Engineer: The target is 2-amino-4-hydroxy-6-hydroxymethyldihydropteridine diphosphokinase from Streptococcus.

Target sequence: MTKVYLSLGSNIGDKKAYLLAALERLEQLAQTSVTSVSSFYETAAWGKTDQDDFLNSCCELETDLTPQELLLACQNIEKELKRVRHEHWGPRTIDIDILLYGNETIATENLSVPHPYMTERAFVLVPLEEIAPQLQLNGQSISSYLAHLNVQEVRKLLV

Starting minibinder: RPPPSLADPGVSLEEFLSRFKSAEELDAFLEERVKRPIFKGAYKVYLREALRKTLLEEGNEEALEVVERVFSQ

Modelled complex:
């Protein structure tokens, strides 16, 4: 089994329900187990409104799916959840990004791992540090990347 | 017939809970779920709160007691 890290985000509708539903579907994937889930983090939209605020989480998987099989599975989950209310909700209800797939470097037309923008995104690195505090990215700690980002906008959602 | 799943597309939490024929059927479903690696930490907390909120709004005391007991293990 390979250890994988994903980022999940929702910005429309019942964001908590969408994240929970996505996590459930990931757990049900063949040859796959969700082994850790971060808290959910709210990111305030710059511009002082909350209708476009994101709710973000990271999770750890163990899987025997190949990177391409996992990508297709994540894409199918996104498609199914975008159609929860009416047949067409225009905007995205859930986004699932593959951050890391074991120690592999993957550069195909449809998949880049490590995720090319993860080290620039506090809404990815904050939840990732919660579940993988010892993880090194390009030989550096997550906290070293966070020191150069605006982390004040990323707040843990309390129950 | 397979048991209901929280991951079913197009199913609200209210509709999901209505698919259980009894509190005993819900109990059996949840008891299996709590044994899985995902069922810890933040996921467990958020799932408990979502179920509790829905069951309180519906006034379903029997199912609420199941949820509170199972999630307290």
């Amino acid at each position: 089994m390979t250890k994988v890290y994903l980022s999940l985000g929702s910005n429309i509708g019942d964001k908590k329900a969408y994240l929970l539903a996505a996590l459930e579907r990931l757990e049900q994937l063949a040859q796959t187990s969700v082994t850790s889930v971060s808290s959910f983090y709210e990111t305030a939209a710059w511009g002082k409104t909350d209708q476009d605020d994101f709710l973000n989480s990271c999770c750890e998987l163990e899987t025997d799916l190949t990177p391409q099989e996992l990508l297709l599975a994540c894409q199918n989950i996104e498609k199914e959840l975008k159609r929860v209310r009416h047949e067409h909700w225009g905007p995205r209800t859930i986004d699932i990004d593959i951050l890391l797939y074991g120690n592999e470097t993957i550069a195909t037309e449809n998949l880049s791992v490590p995720h090319p923008y993860m080290t620039e995104r506090a809404f990815v690195l904050v939840p990732l540090e919660e579940i993988a505090p010892q993880l090194q990215l390009n030989g550096q700690s997550i906290s070293s990347y966070l020191a150069h980002l605006n982390v004040q906008e990323v707040r843990k959602l309390l129950v | 017939r397979p048991p209901p799943s929280l991951a079913d597309p197009g199913v609200s939490l209210e509709e999901f809970l209505s698919r259980f024929k009894s509190a005993e059927e819900l109990d059996a479903f949840l008891e299996e779920r709590v044994k899985r690696p995902i069922f810890k930490g933040a996921y467990k907390v958020y799932l408990r709160e979502a179920l509790r909120k829905t069951l309180l709004e519906e006034g379903n005391e029997e199912a609420l007691e199941v949820v509170e007991r199972v999630f307290s293990q």

Analyst: All structures and effects on binding here are computed estimates, untested by experiment.

Engineer: Is the A7R/L47E mutant an improvement over the starting binder?

Analyst: No, it is predicted to be a large step backward. Binder A7, in a loop, only grazes target A21 and E24, while L47, in the binder's third helix, grazes target L20 and E24. The mutant cannot be placed reliably. A glutamate near that leucine and acid may be unwelcome, but either mutation could be responsible. The starting design remains the template.

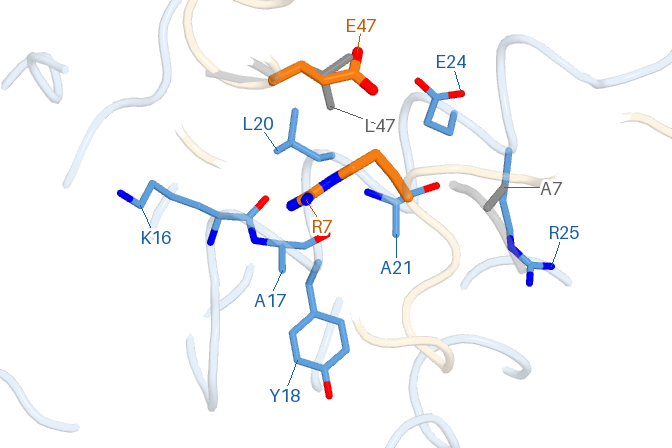
A7R/L47E overlaid on the earlier pose, with old side chains gray, new ones orange, and target residues, including L20, A21 and E24, blue. Throughout, dashed lines are the polar contacts of just the one model drawn; the description keeps to bonds found in a majority of the models.

Engineer: Does R33H/I38V improve binding to the target?

Analyst: No, predicted binding is far worse. R33, in the binder's second helix, forms a salt bridge with target E24, and binder loop residue I38 rests against target L23, E27 and V34. No dependable binding mode emerges for the mutant. Histidine is mostly uncharged and valine is smaller than isoleucine, so both interactions could suffer.

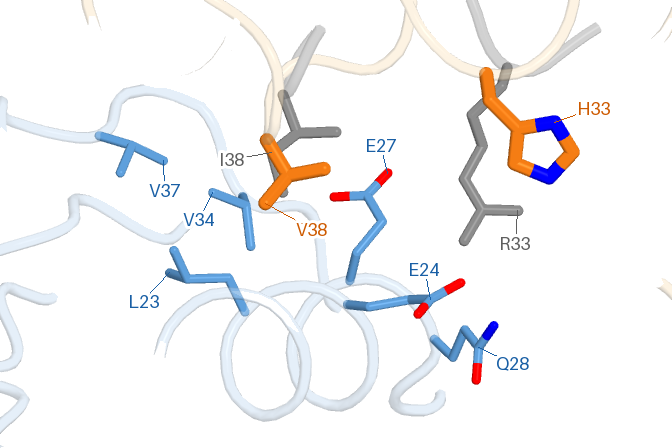
R33H/I38V with target L23, E24, E27 and V34.

Engineer: Can A7F be regarded as beneficial for engaging the target?

Analyst: Yes, it is predicted to be beneficial. Where alanine only brushes target A21 and E24, binder F7 lies against target L20 and A21, and its backbone hydrogen-bonds to target E24 and R25. The ring probably covers a hydrophobic patch on this helix and helps seat the loop. A7F becomes the template.

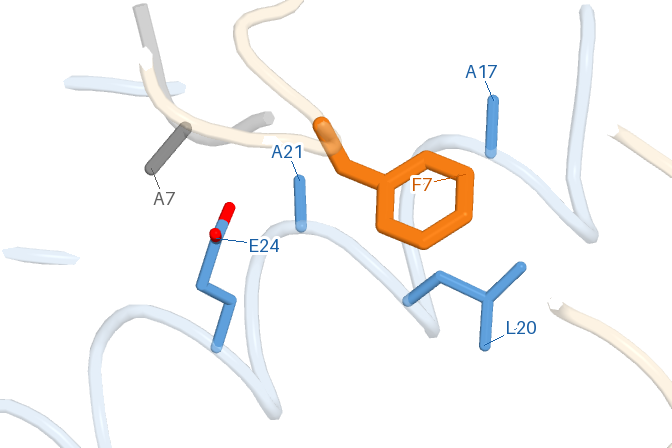
A7F with target A17, L20, A21 and E24, the old binder overlaid on the new pose.

Engineer: Does D8L/Y43L make the binder stick better?

Analyst: No, it is expected to bind far worse. In the template, binder loop residue D8 forms a salt bridge with target R25, and Y43, on the binder's third helix, contacts target L20, L23 and V37. The mutant has no trustworthy placement. The leucines remove a charge and an aromatic ring together, so their costs cannot be separated.

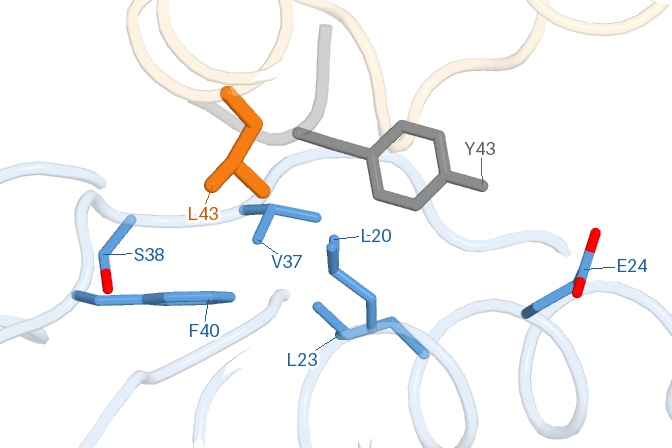
Y43L with target L20, L23, E24 and V37.

Engineer: Is K40E/Y46F an improvement over the template?

Analyst: No, the prediction is a large step backward. Binder loop residue K40 hydrogen-bonds to the backbone of target T35. Binder Y46, in the third helix, sits against target L20, S39 and F40 and hydrogen-bonds to the target backbone at F40 and L157. The mutant's position is uncertain, plausibly because both mutations remove side-chain hydrogen-bond donors.

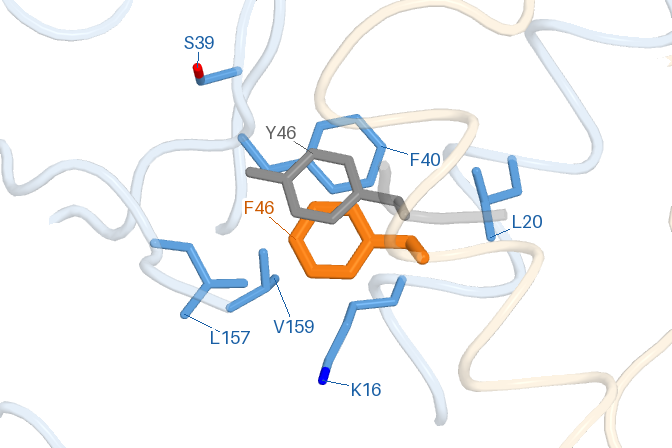
Y46F with target L20, S39, F40 and L157.

Engineer: Does D8Y/P9V improve binding?

Analyst: No, it is roughly neutral in the predictions. Binder Y8 keeps only a faint contact with target R25 in place of the salt bridge, and V9 loses proline's contacts with target R25 and V84. Binder R36 gains a contact with target E27, which may compensate. Neither loop side chain seems indispensable, and the template stays unchanged.

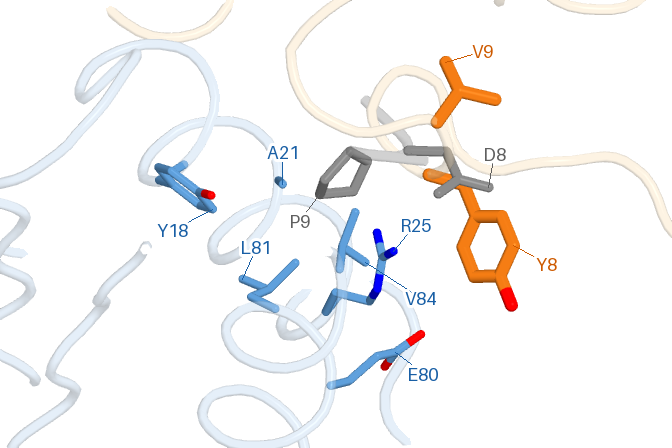
D8Y/P9V with target R25, L81 and V84.

Engineer: Is F7L/A42W beneficial for engaging the target?

Analyst: No, it is predicted to be detrimental. Binder L7 keeps its interactions with target L20 and E24 but loses A21 and R25. In the binder's third helix, A42 skims target V37, S38 and S39, whereas W42 reaches target K16, F40 and L157 through V159, hydrogen-bonding to the L157 backbone. The binder shifts: its Y46 gains a hydrogen bond to target D14, but its I38 and K40 lose theirs to target V34 and T35, and its Y43 leaves target L23. Tryptophan's bulk may displace established contacts, though F7L could contribute.

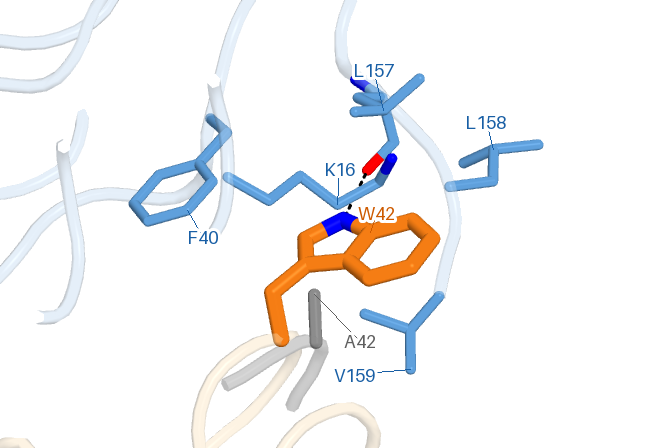
A42W with target K16, F40, L157, L158 and V159, the old binder overlaid on the new pose.

Engineer: Does G10I/A42E make the binder hold on more tightly?

Analyst: No, modeled binding is worse. Binder loop residue G10 lightly touches target V84, while I10 finds no lasting partner. Binder E42 presses against target S38 and S39, and binder R36 meets target E27, but the hydrogen bond from binder K40 to target T35 disappears. Crowding at position 42 is one possible cause, although it is not isolated here.

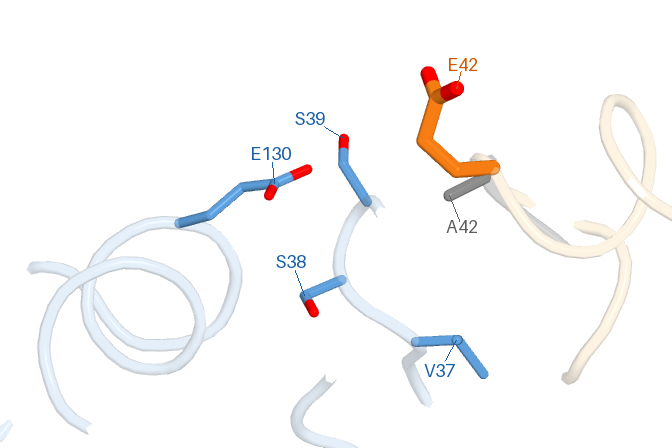
A42E with target V37, S38, S39 and E130.

Engineer: Is I38E/A42H an improvement over the template?

Analyst: No, it is computed to be far worse, with no convincing bound arrangement. In the template, binder I38 nestles among target L23, E27, V34 and V37, with a hydrogen bond between its backbone and that of V34. Glutamate would bring charge into a largely hydrophobic site beside another acid. Histidine may also crowd target V37 through S39, which binder A42 just brushes.

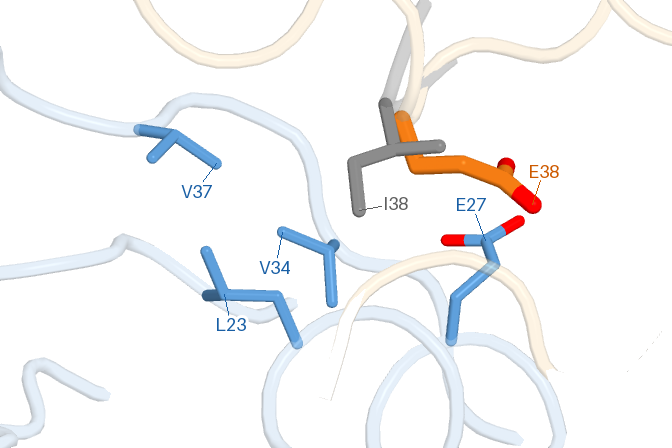
I38E overlaid on the earlier pose, with target L23, E27, V34 and V37.

Engineer: Does I38F/K40T improve binding?

Analyst: No, predicted binding is much worse, and the mutant cannot be positioned with confidence. Phenylalanine is hydrophobic, but its ring may not fit where binder I38 meets target L23 and V34. Threonine may be too short to replace binder K40's hydrogen bond to target T35. Either could explain the decline.

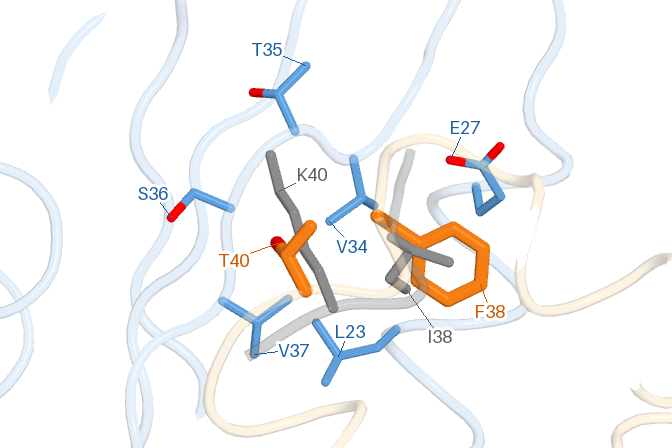
I38F/K40T with target L23, E27, V34, T35 and V37.

Engineer: Can G10K/Y46V be regarded as beneficial?

Analyst: No, it is expected to be detrimental. Binder position 10 trades a glancing contact with target V84 for one with target E80. Binder V46 still touches target L20 and F40 and adds K16 and V159, but loses S39 and tyrosine's hydrogen bonds to the target backbone. Hydrophobic contact apparently does not replace those bonds, though G10K may share the blame.

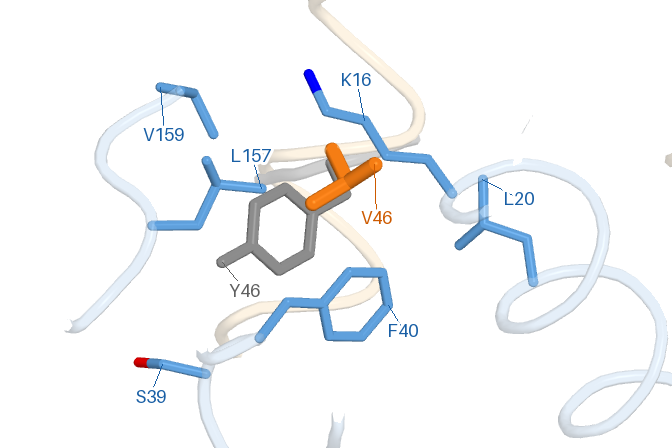
Y46V with target K16, L20, F40, L157 and V159.

Engineer: Does L6F/G10D make the binder stick better?

Analyst: Yes, predicted binding improves greatly. Binder loop position 6 keeps its backbone hydrogen bond to target E24, and as phenylalanine also leans against that residue. Binder D10 replaces glycine's faint contact with a salt bridge to target R83. Binder S5 now touches target E24 and hydrogen-bonds to Q28, and binder P37 meets target S33, although binder Y43 loses target L23. Added packing and charge pairing probably secure the loop, but neither mutation can be credited alone. The template is now L6F/A7F/G10D.

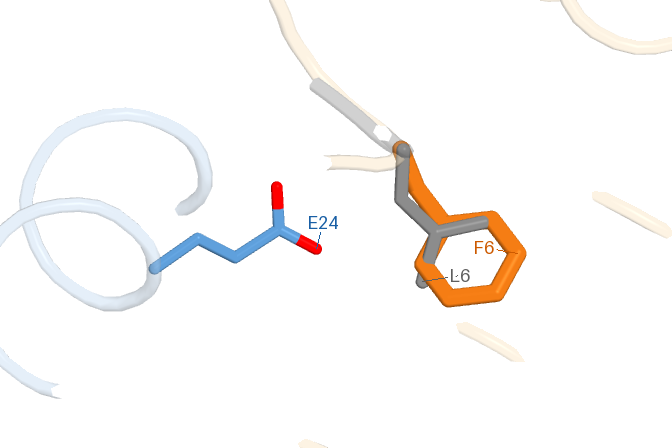
L6F with target E24.

Engineer: Is Y46N an improvement over that template?

Analyst: No, it is a large predicted setback. Binder N46 retains contact with target L20 and F40 but loses S39, V159 and the hydrogen bonds to the F40 and L157 backbone. Asparagine is polar, yet presumably lacks tyrosine's reach. Elsewhere, binder S5 and P37 lose target Q28 and S33. A new salt bridge from binder E49 to target K16 and contact from binder F7 to target A17 do not compensate.

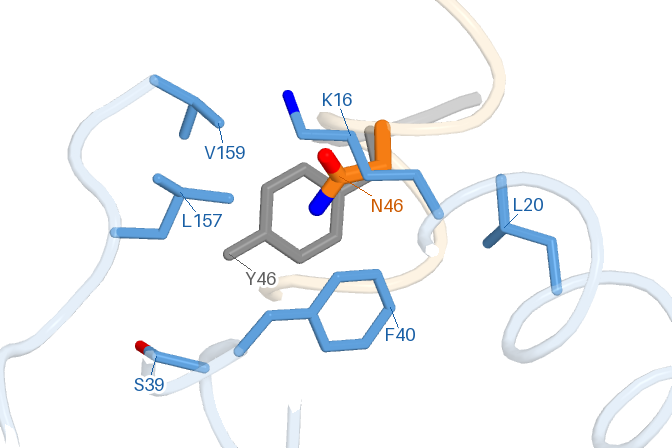
Y46N with target L20, S39, F40, L157 and V159.

Engineer: Does A42L improve binding?

Analyst: No, it makes modeled binding far worse. Alanine's light touch on target V37 through S39 gives way to leucine against target S39 and V159, and the binder moves. Its F6 now meets target A17, L20 and A21 but loses the hydrogen bond to E24, while binder S5 loses target E24 and Q28. This single mutation suggests that position 42 has little room, consistent with the mutants carrying tryptophan, glutamate or histidine there.

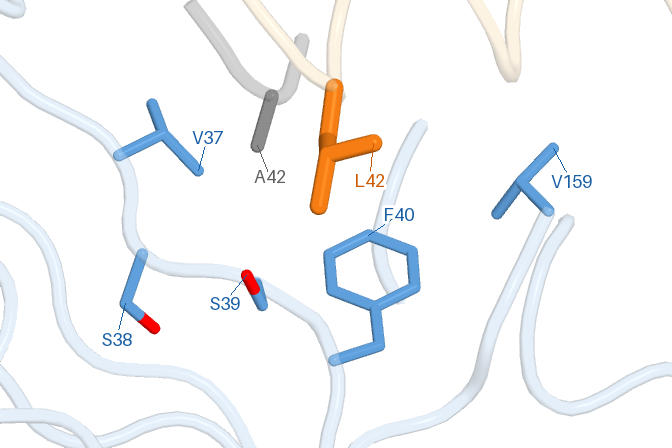
A42L with target V37, S38, S39 and V159.

Engineer: Is P3E beneficial for engaging the target?

Analyst: No, it is predicted to be inconsequential. P3, in the binder's N-terminal loop, has no persistent target contact, and E3 only just reaches target Q28. Binder F7 gains target A17, while binder P37 loses target S33 and binder K40 loses its bond to target T35. Position 3 seems peripheral, and the mutation is not carried forward.

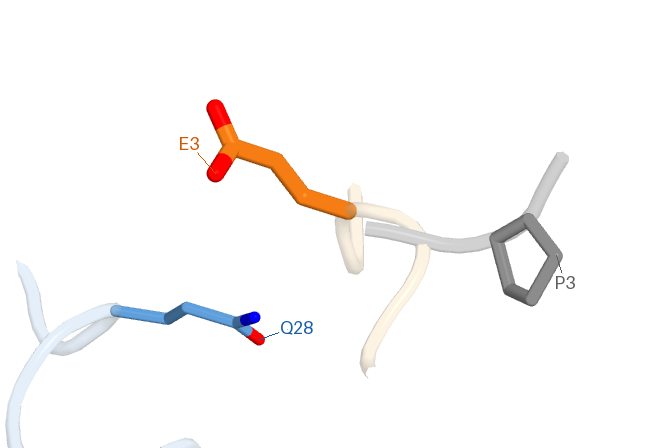
P3E with target Q28, the old binder overlaid on the new pose.

Engineer: Does Y43F make the binder stick better?

Analyst: No, it is expected to bind far worse. Binder Y43 lies against target L20, E24 and V37 and hydrogen-bonds to E24. F43 contacts target L20, L23 and V37, losing E24 entirely, and binder P37 loses target T35. Since only the hydroxyl is removed, its hydrogen bond probably matters a great deal.

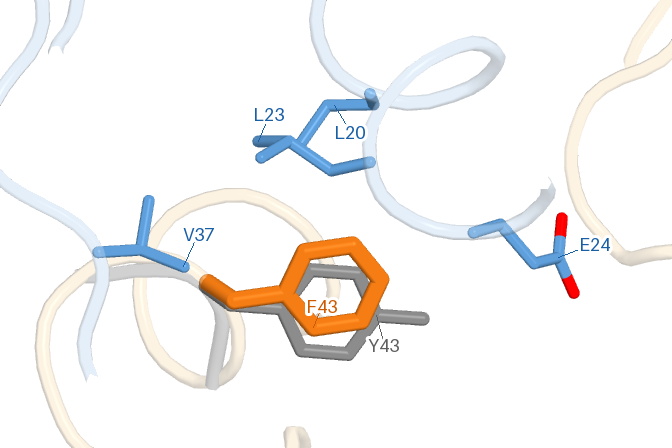
Y43F with target L20, L23, E24 and V37.

Engineer: Is P4R/Y43F an improvement over the template?

Analyst: No, it is predicted to be much worse. The backbone of binder loop residue P4 hydrogen-bonds to target Q28, whereas R4 makes no stable contact. Binder F43 touches target L20, L23, V37 and F40 but again lacks the bond to E24. Binder R33 forms a salt bridge with target E24, and binder F7 and I38 gain contacts, yet binder S5 and F6 lose packing against E24 and S5 loses target Q28. Y43F is damaging alone, so P4R's own effect is unclear.

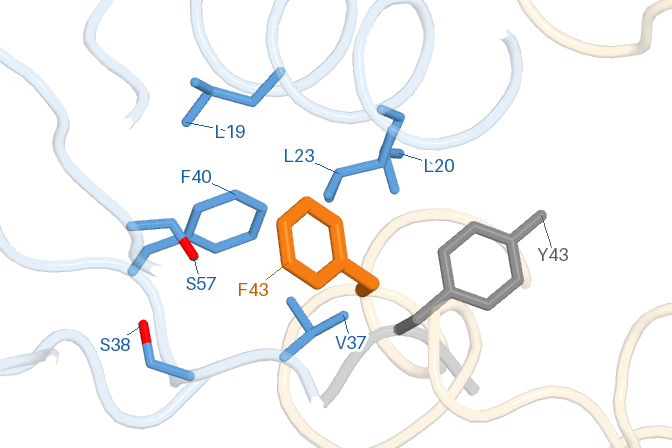
Y43F with target L20, L23, V37 and F40.

Engineer: Does D8W/P37Y improve binding?

Analyst: No, predicted binding is far worse, with no reliable placement. In the template, binder D8 pairs with target R25, and binder loop residue P37 rests on target S33 and T35. Since D8Y/P9V tolerates an aromatic at position 8, suspicion leans toward replacing the compact, rigid proline, but tryptophan could also be responsible.

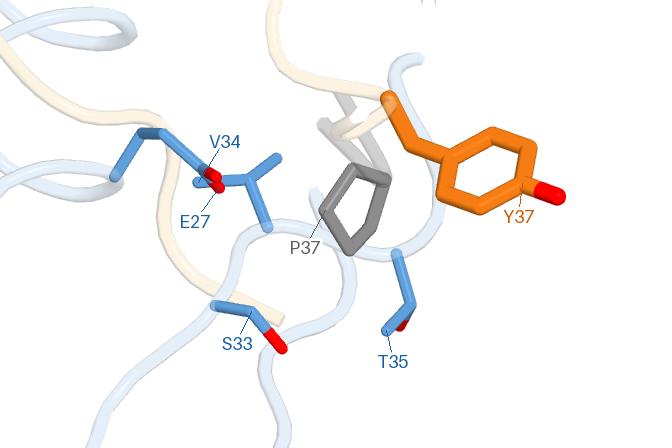
P37Y overlaid on the earlier pose, with target E27, S33, V34 and T35.

Engineer: Which design is best overall?

Analyst: L6F/A7F/G10D, which is predicted to bind far better than the starting design and has a confidently modeled interface.

Its sequence: RPPPSFFDPDVSLEEFLSRFKSAEELDAFLEERVKRPIFKGAYKVYLREALRKTLLEEGNEEALEVVERVFSQ

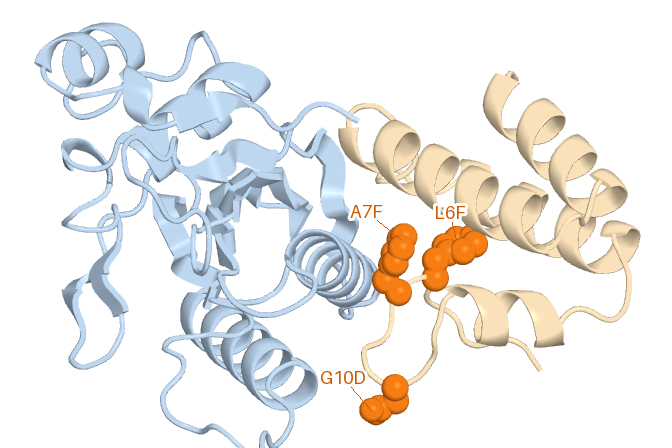
The whole final complex, with the target pale blue, the binder pale orange and the side chains changed by L6F/A7F/G10D as orange spheres.

Engineer: What does this target want from a binder?

Analyst: The predictions favor an N-terminal binder loop fitted along the target helix from L20 to Q28. Phenylalanine at binder position 7 covers target L20 and A21, while the loop's backbone hydrogen-bonds to target E24 and Q28. Binder F6 and D10 are favored as a pair, supplying packing against target E24 and a negative charge for target R83.

They also favor keeping binder I38 against target L23 and V34, and tyrosines at binder positions 43 and 46. Those combine ring packing with hydrogen bonds, the first to target E24 and the second to the target backbone at F40 and L157. Binder position 42 does best as alanine. Keeping binder P37 and K40 is prudent, though the evidence comes from paired mutations, while positions 3, 8 and 9 tolerate some change.

The predictions argue against removing either tyrosine's hydroxyl, enlarging position 42 or, less certainly, altering the shape or charge of position 38. Extra local contact is a poor trade when it shifts the binder away from its hydrogen bonds.